Interviewer: What is the target?

Designer: A bacterial GrdX family protein, possibly one domain of it. The binder is a nanobody. Structures and outcomes here all come from computational prediction, not measurement.

Interviewer: The target sequence is MERVIITNNPRVLSQYEKVIYIDSDMRDVLVKTRSLIHSGSRLVTYPLGASLRVLFSPYRSIVVDVGDGDMDLEHVEIIETSIVKYDQHMNTRNVDVKNASDYAFIDLELLKSALVESGQAVG

The starting nanobody is EVKLVESGGGLVQPGGSLRLSCAASGSISDIYIQGWYRQTPGKQRDLVADISRRGVTNYGDSVKGRFTISRDNTKNTVYLQMNSLKPEDTAVYYCYGIAGEGLRYWGQGTQVTVSS

Predicted starting complex, target first:
């Protein structure tokens, strides 16, 4: 399996080489991740963070191990639930575009921390 | 494909200013980031600055507050305004671009020399 970052964050695109870049909103990052998981890829990081402040961010980075094996039903449940949770929370909220640069930095720092926890930095 | 054309390098005195430009041509609709790296002999390339299609900027620590990157949307050209130049800014400056599939494109490089 190849470890890849699925992201709409340009700071991540500029720092990492193994990136699938989505020039769109965070929901399209989740949808791309869902497609990969349904095709046999596996989640390395959780698609949504625990913090409510992260839900206002225009940016998200998700780490997957890309593969074509059997579908991991636990990871399917995680990504499907994440999309439902995103839709429920963002139905009554606006993305905070005023602070987009700060959110891009925060997303990159969270990604770096997650890669250290998973035992290897992506390039 | 994508072609990056650099200009604006040269010799300048300490404390002076230069403006670099990098024009992108070809299949440029797929370029999401343009920016600059620099390299001194015997060292790896260091990020100077880059800017996304949507205007998100990123700067190397050693140039924050002195260098400003900007984008002319009508010309697909990025500019690097370099103020308060120091001898340690002497390097070959490479324009680069990043496509959505992670493809990186590099210019030929332009020499910037800060010396009295």
């Amino acid at each position: 399996m190849e470890r890849v970052i699925i992201t709409n964050n340009p700071r991540v695109l500029s720092q990492y080489e193994k990136v699938i870049y989505i020039d769109s909103d965070m929901r399209d990052v989740l949808v791309k991740t869902r497609s990969l998981i349904h095709s046999g890829s596996r989640l390395v990081t959780y698609p949504l963070g625990a913090s409510l402040r992260v839900l206002f961010s225009p940016y998200r980075s998700i780490v997957v191990d890309v593969g074509d094996g059997d579908m991991d039903l636990e990871h399917v449940e995680i990504i499907e639930t994440s999309i439902v949770k995103y839709d429920q929370h963002m139905n009554t909220r606006n993305v905070d575009v005023k602070n987009a640069s700060d959110y891009a930095f925060i997303d990159l720092e969270l990604l770096k921390s997650a890669l250290v926890e998973s035992g290897q930095a992506v390039g | 494909e994508v072609k990056l054309v650099e200009s604006g390098g040269g010799l300048v005195q300490p404390g002076g200013s230069l403006r670099l430009s990098c024009a992108a041509s070809g299949s440029i609709s797929d370029i999401y980031i343009q920016g600059w790296y620099r390299q001194t002999p015997g060292k790896q390339r260091d990020l100077v600055a880059d800017i996304s299609r949507r205007g998100v900027t990123n700067y190397g620590d050693s140039v924050k507050g002195r260098f400003t990157i900007s984008r002319d949307n009508t010309k697909n050209t990025v500019y690097l305004q370099m103020n308060s130049l120091k001898p340690e800014d002497t390097a070959v400056y490479y324009c680069y671009g990043i496509a959505g599939e992670g493809l990186r494109y590099w210019g030929q490089g332009t020499q910037v020399t800060v010396s009295s």

Where is the site?

Designer: It spans the target's helix around Pro10 to Gln15, the following strand and Asp23, with Tyr59, Ala100 and Ser101 nearby. Both chains are numbered sequentially, without antibody conventions.

Interviewer: Is Ile98Leu + Arg104Asn, in the nanobody's CDR3, a gain or a loss?

Designer: A large predicted loss, with no reliable pose. Ile98 lies against the target's Leu13 and Ser14, while Arg104 hydrogen-bonds to their backbone. Asparagine may be too short for that, though either mutation could be responsible.

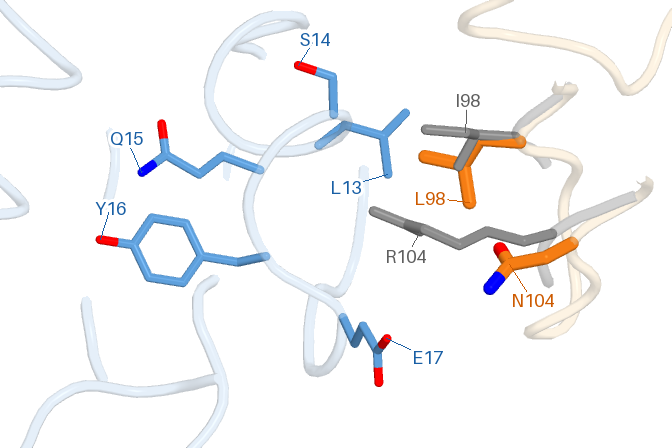
Ile98Leu + Arg104Asn overlaid on the earlier pose near target Leu13 to Glu17, with old side chains gray, new ones orange and the target blue. These views use one predicted model apiece and draw its polar contacts as dashes; the text goes by what most predictions agree on, which may be fewer bonds.

Interviewer: Does Val56Pro + Arg104Lys bind more tightly than the running best?

Designer: No, predicted binding is far weaker, and the pose is uncertain. Val56 in CDR2 rests on the target's Pro10. Proline may distort that loop, and lysine offers fewer hydrogen-bond donors than arginine, but the effects can't be separated.

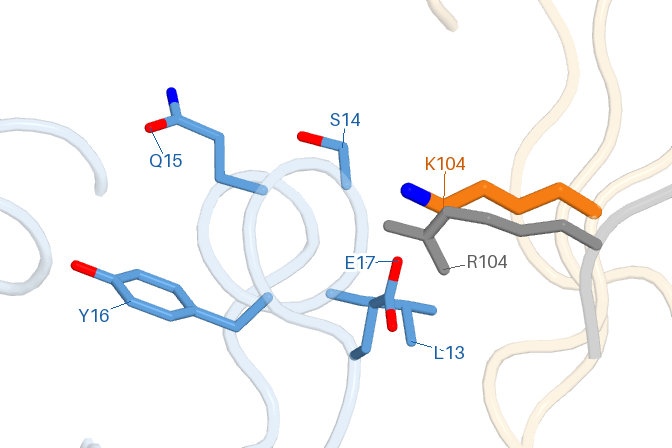
Arg104Lys beside target Leu13 to Glu17.

Interviewer: What is expected of Val56Leu + Tyr96Phe?

Designer: Probably much improved binding, so both carry forward. Leu56 keeps the target's Pro10 and also reaches its Ala100 and Ser101, plausibly burying more surface. In CDR3, Tyr96 only grazes target Ser14 and Phe96 has no consistent contact, though it may still contribute.

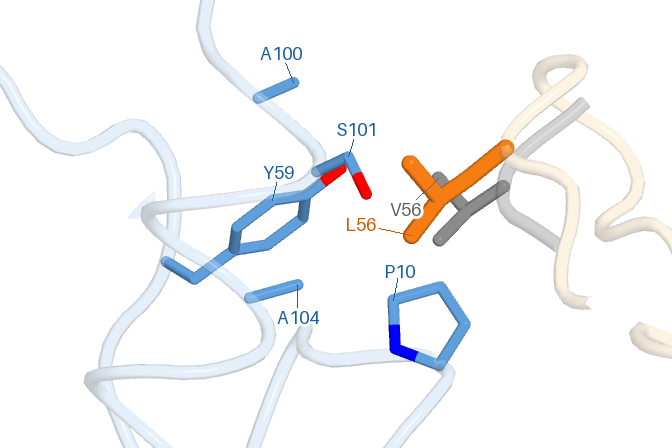
Val56Leu near target Pro10, Ala100 and Ser101.

Interviewer: For Ile33Val + Ile98Arg + Gly102Asn, is there any change?

Designer: Essentially none is predicted, so the running best stays. Val33 in CDR1 keeps the target's Pro10 and Leu13 but releases Ser14, which now hydrogen-bonds to the binder's Asp50. Arg98 bonds to the backbone of target Leu13, Tyr16 and Glu17, and Asn102 to that of Val19. Burying polar groups may cost what these bonds earn.

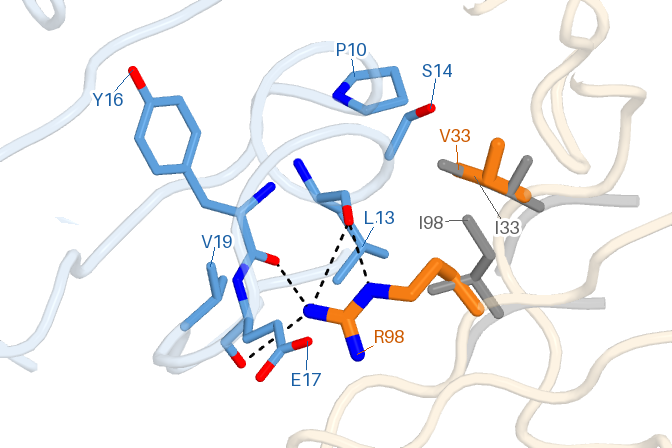
Ile33Val and Ile98Arg near target Pro10, Leu13, Tyr16 and Glu17.

Interviewer: Which way would Leu56Arg + Gly102His move binding?

Designer: Sharply downward in the prediction, leaving no dependable pose. A charge may suit Leu56's largely nonpolar patch poorly, and histidine adds bulk where Gly102 just brushes the target's Leu13 and Glu17.

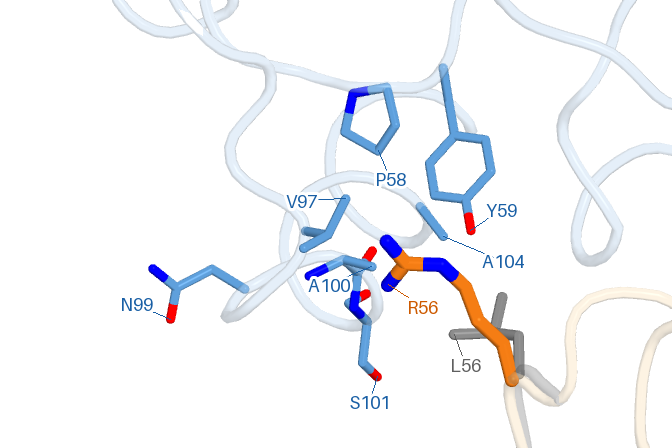
Leu56Arg overlaid on the earlier pose near target Tyr59, Ala100 and Ser101.

Interviewer: With Ile33Val + Ile98Ala + Leu103Asn, is binding increased, decreased or unchanged?

Designer: Increased, as modelled, and all three are kept. Val33 and Ala98 retain the target's Leu13 but withdraw from Ser14, which gains hydrogen bonds from the binder's Asp50 and, through its backbone, framework Tyr37. Smaller side chains may let these polar partners approach. Position 103 has no stable contact before or after.

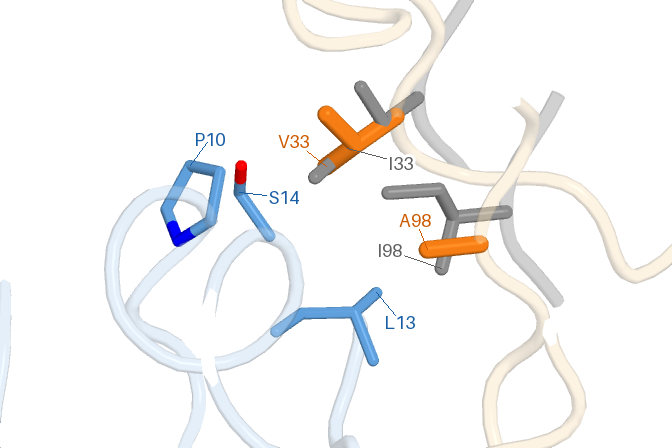
Ile33Val and Ile98Ala near target Pro10, Leu13 and Ser14.

Interviewer: Is Ser52Phe + Arg54Tyr + Arg104Glu a gain or a loss?

Designer: Seemingly a heavy loss, with no trustworthy predicted pose. Tyr54 cannot keep arginine's salt bridge to the target's Asp23, Glu104 would put negative charge near its Glu17, and Phe52 may crowd its Pro10. Any could hurt.

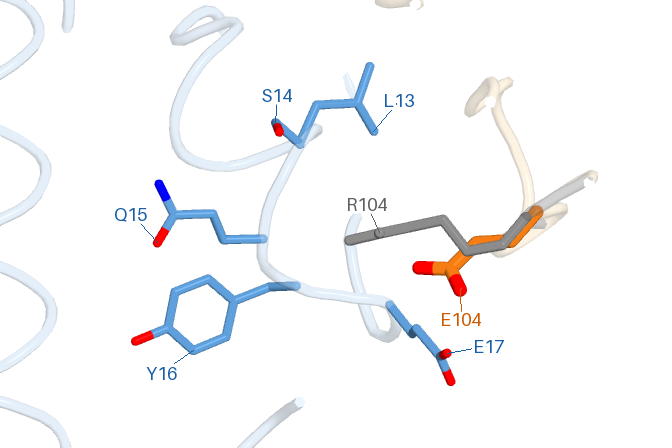
Arg104Glu overlaid on the earlier pose near target Leu13 to Glu17.

Interviewer: Does Leu56Phe + Gly102Phe + Arg104Lys bind more tightly?

Designer: No, computed binding is much weaker. Phe102 gains contacts along the target's Lys18 to Ile20, and Lys104 forms a salt bridge with its Glu17. But where Leu56 touches target Pro10, Tyr59, Ala100 and Ser101, Phe56 keeps only Ala100, suggesting the ring fits badly.

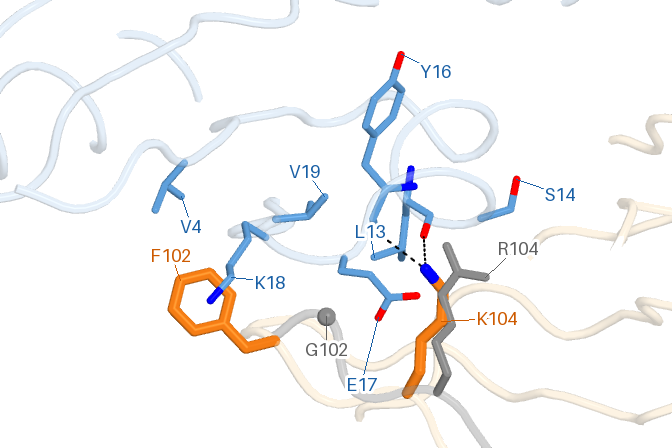
Gly102Phe and Arg104Lys near target Val4 and Tyr16 to Val19.

Interviewer: What is expected of Val33Ile + Gly102Asn?

Designer: Probably greatly diminished binding. Ile33 regains the target's Ser14, and Asn102 bonds to its Val19 backbone. These added contacts don't explain the drop, especially as Asn102 appears earlier in a neutral combination.

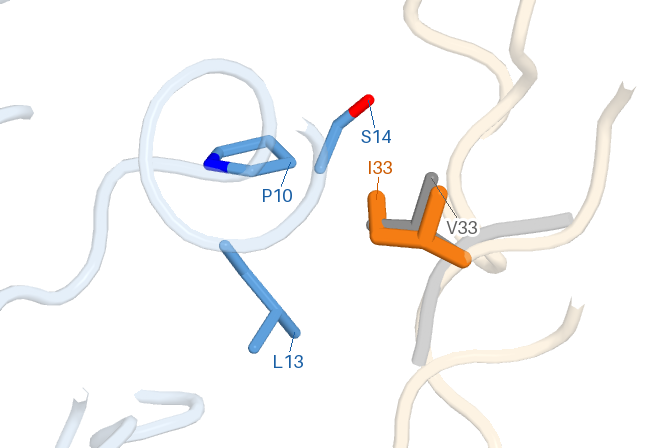
Val33Ile near target Pro10, Leu13 and Ser14.

Interviewer: For Ala98Thr + Gly100Asn, does binding change?

Designer: It deteriorates markedly in the model. Thr98 still touches the target's Leu13. Gly100 in CDR3 pairs backbone to backbone with target Tyr21; Asn100 still bonds to that backbone, but the original pairing goes, as does the binder's Arg104 contact with target Glu17. The loop may need glycine's flexibility.

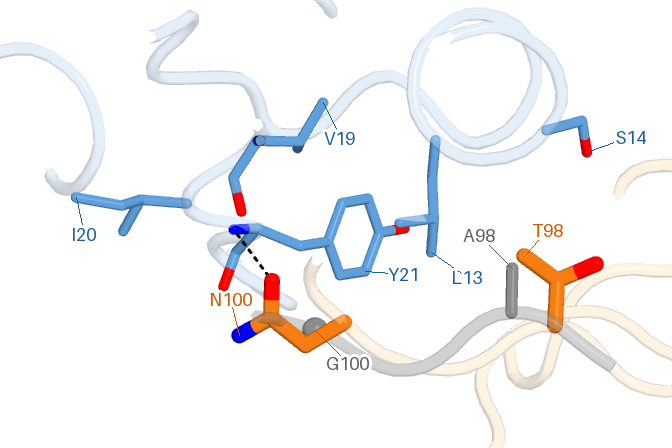
Ala98Thr and Gly100Asn near target Leu13 and Tyr21.

Interviewer: Which way would Ser52His + Phe96Leu move binding?

Designer: Downward, by prediction. His52 stays on the target's Pro10 and adds a hydrogen bond to its Tyr21, while Leu96, like Phe96 in the running best, touches its Ser14. However, the binder's Leu56 loses target Tyr59, so histidine may be nudging CDR2 aside.

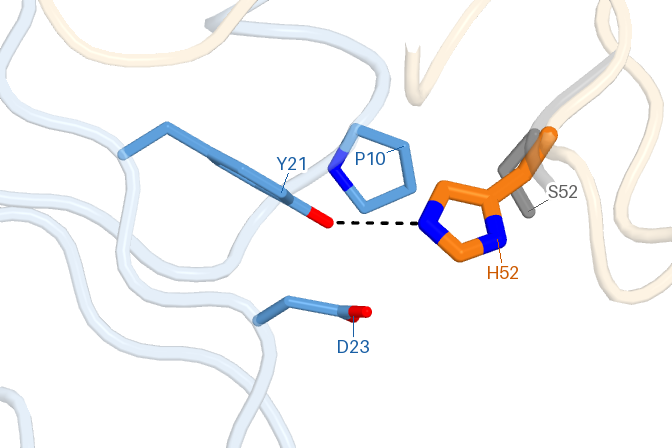
Ser52His near target Pro10, Tyr21 and Asp23.

Interviewer: How would you classify Leu56Tyr + Thr57Arg + Arg104Tyr?

Designer: Strongly decreased predicted binding. Tyr56 only skims leucine's patch, and Arg57 loses threonine's backbone bond to the target's Arg11. Tyr104 still bonds to target backbone, but the binder's Gly100 no longer pairs with target Tyr21. Several anchors seem to loosen together.

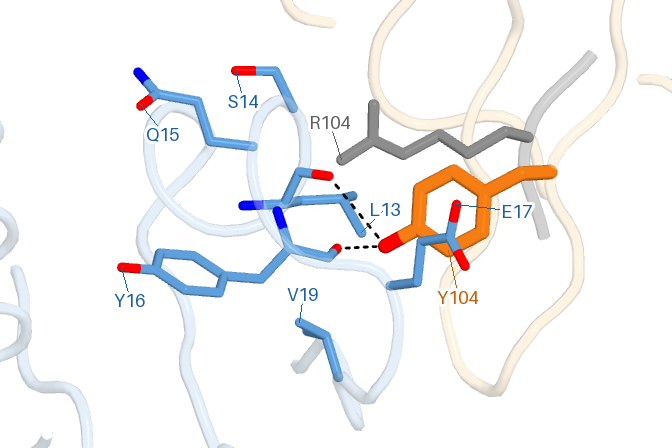
Arg104Tyr near target Leu13, Tyr16 and Glu17.

Interviewer: Is Glu101Leu + Arg104Lys a gain or a loss?

Designer: A predicted gain, and both join the running best. Glu101 hardly touches the target, whereas Leu101 pairs backbone to backbone with its Val19. Removing a negative charge near its Glu17 may help. Lys104 bonds to the target's Leu13 and Tyr16 backbone, instead of Leu13 and Ser14. Lysine's earlier losses may therefore reflect the surrounding mutations.

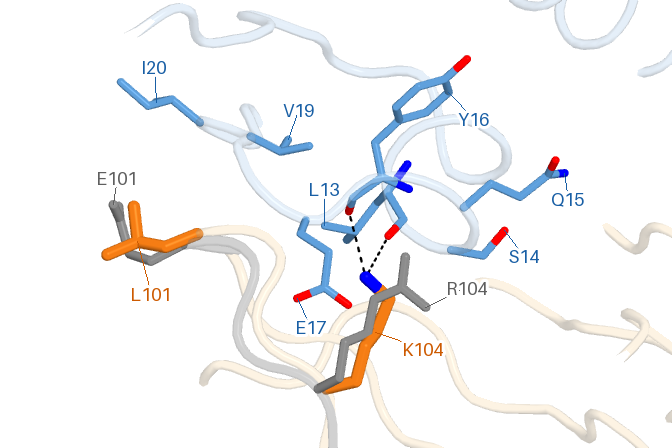
Glu101Leu and Arg104Lys near target Leu13, Tyr16, Glu17 and Val19.

Interviewer: Does Val33Pro + Asp50Asn bind more tightly?

Designer: No, modelled binding is weaker and the pose shifts. Pro33 loses valine's hold on the target's Pro10 and Leu13. Asn50 in CDR2 touches that Pro10 instead of bonding to Ser14, perhaps a poorer hydrogen-bond acceptor than aspartate.

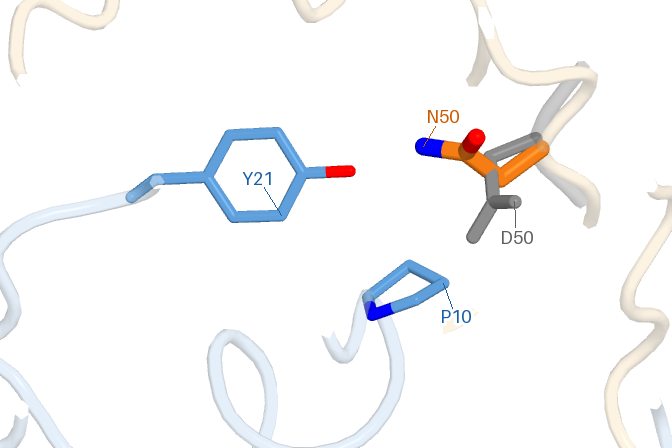
Asp50Asn near target Pro10 and Tyr21, with the old binder overlaid on the new pose.

Interviewer: What is expected of Ala98Tyr + Gly100Val?

Designer: Probably far poorer binding, with no settled pose. A rigid ring may crowd the target's Leu13, although flexible arginine is tolerated there earlier. Branched valine may obstruct the backbone pairing with its Tyr21.

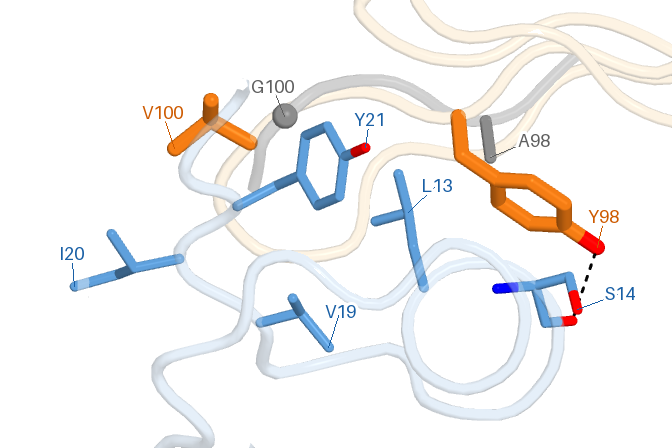
Ala98Tyr and Gly100Val near target Leu13 and Tyr21.

Interviewer: For Asn58Tyr + Phe96Trp + Gly102Arg, what is the direction?

Designer: Steeply downward, as computed. Tyr58 in CDR2 touches the target's Arg11 but lacks asparagine's hydrogen bond, and the binder's Thr57 loses its bond there too. Trp96 stays on target Ser14, while the binder's Asp50 abandons it for Arg11. That new salt bridge, and one from Arg102 to target Glu2, apparently don't compensate.

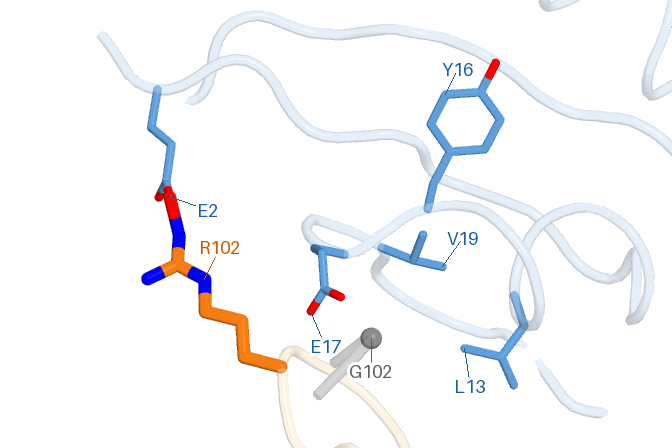
Gly102Arg near target Glu2, Glu17 and Val19.

Interviewer: Which design is best overall?

Designer: The one carrying Ile33Val + Val56Leu + Tyr96Phe + Ile98Ala + Glu101Leu + Leu103Asn + Arg104Lys. It is predicted to bind far better than the start, with a confidently modelled interface.

Its sequence is EVKLVESGGGLVQPGGSLRLSCAASGSISDIYVQGWYRQTPGKQRDLVADISRRGLTNYGDSVKGRFTISRDNTKNTVYLQMNSLKPEDTAVYYCFGAAGLGNKYWGQGTQVTVSS

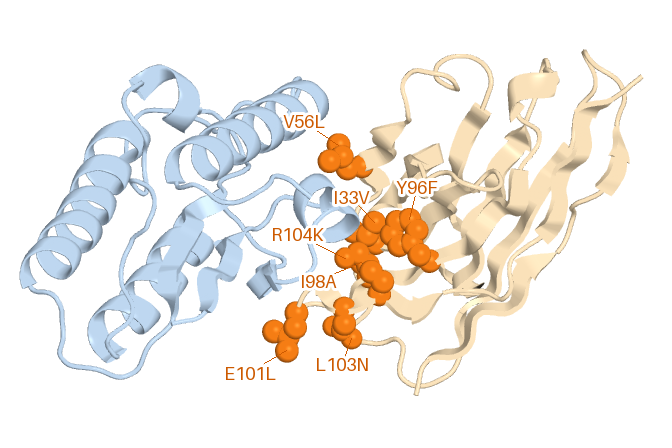
The final complex, with the target pale blue, the binder pale orange and side chains differing from the start as orange spheres.

Interviewer: What does this target want from a binder?

Designer: The predictions favor compact nonpolar side chains on its helix: the binder's Leu56 between target Pro10, Tyr59, Ala100 and Ser101, and its Val33 and Ala98 against target Leu13. Polar partners surround them. The binder's Tyr37 and Asp50 hold target Ser14, its Thr57 and Asn58 hold Arg11, and its Arg54 pairs with Asp23. A long, positive side chain at binder position 104 reaches the target's backbone, while the binder's Gly100 and Leu101 pair with the strand at target Tyr21 and Val19.

They disfavor rings, proline or arginine at binder position 56, replacing Gly100, and bulk at 52 or 102. Mutations come in groups throughout, so these preferences are inferences, and extra contacts alone don't ensure better predicted binding.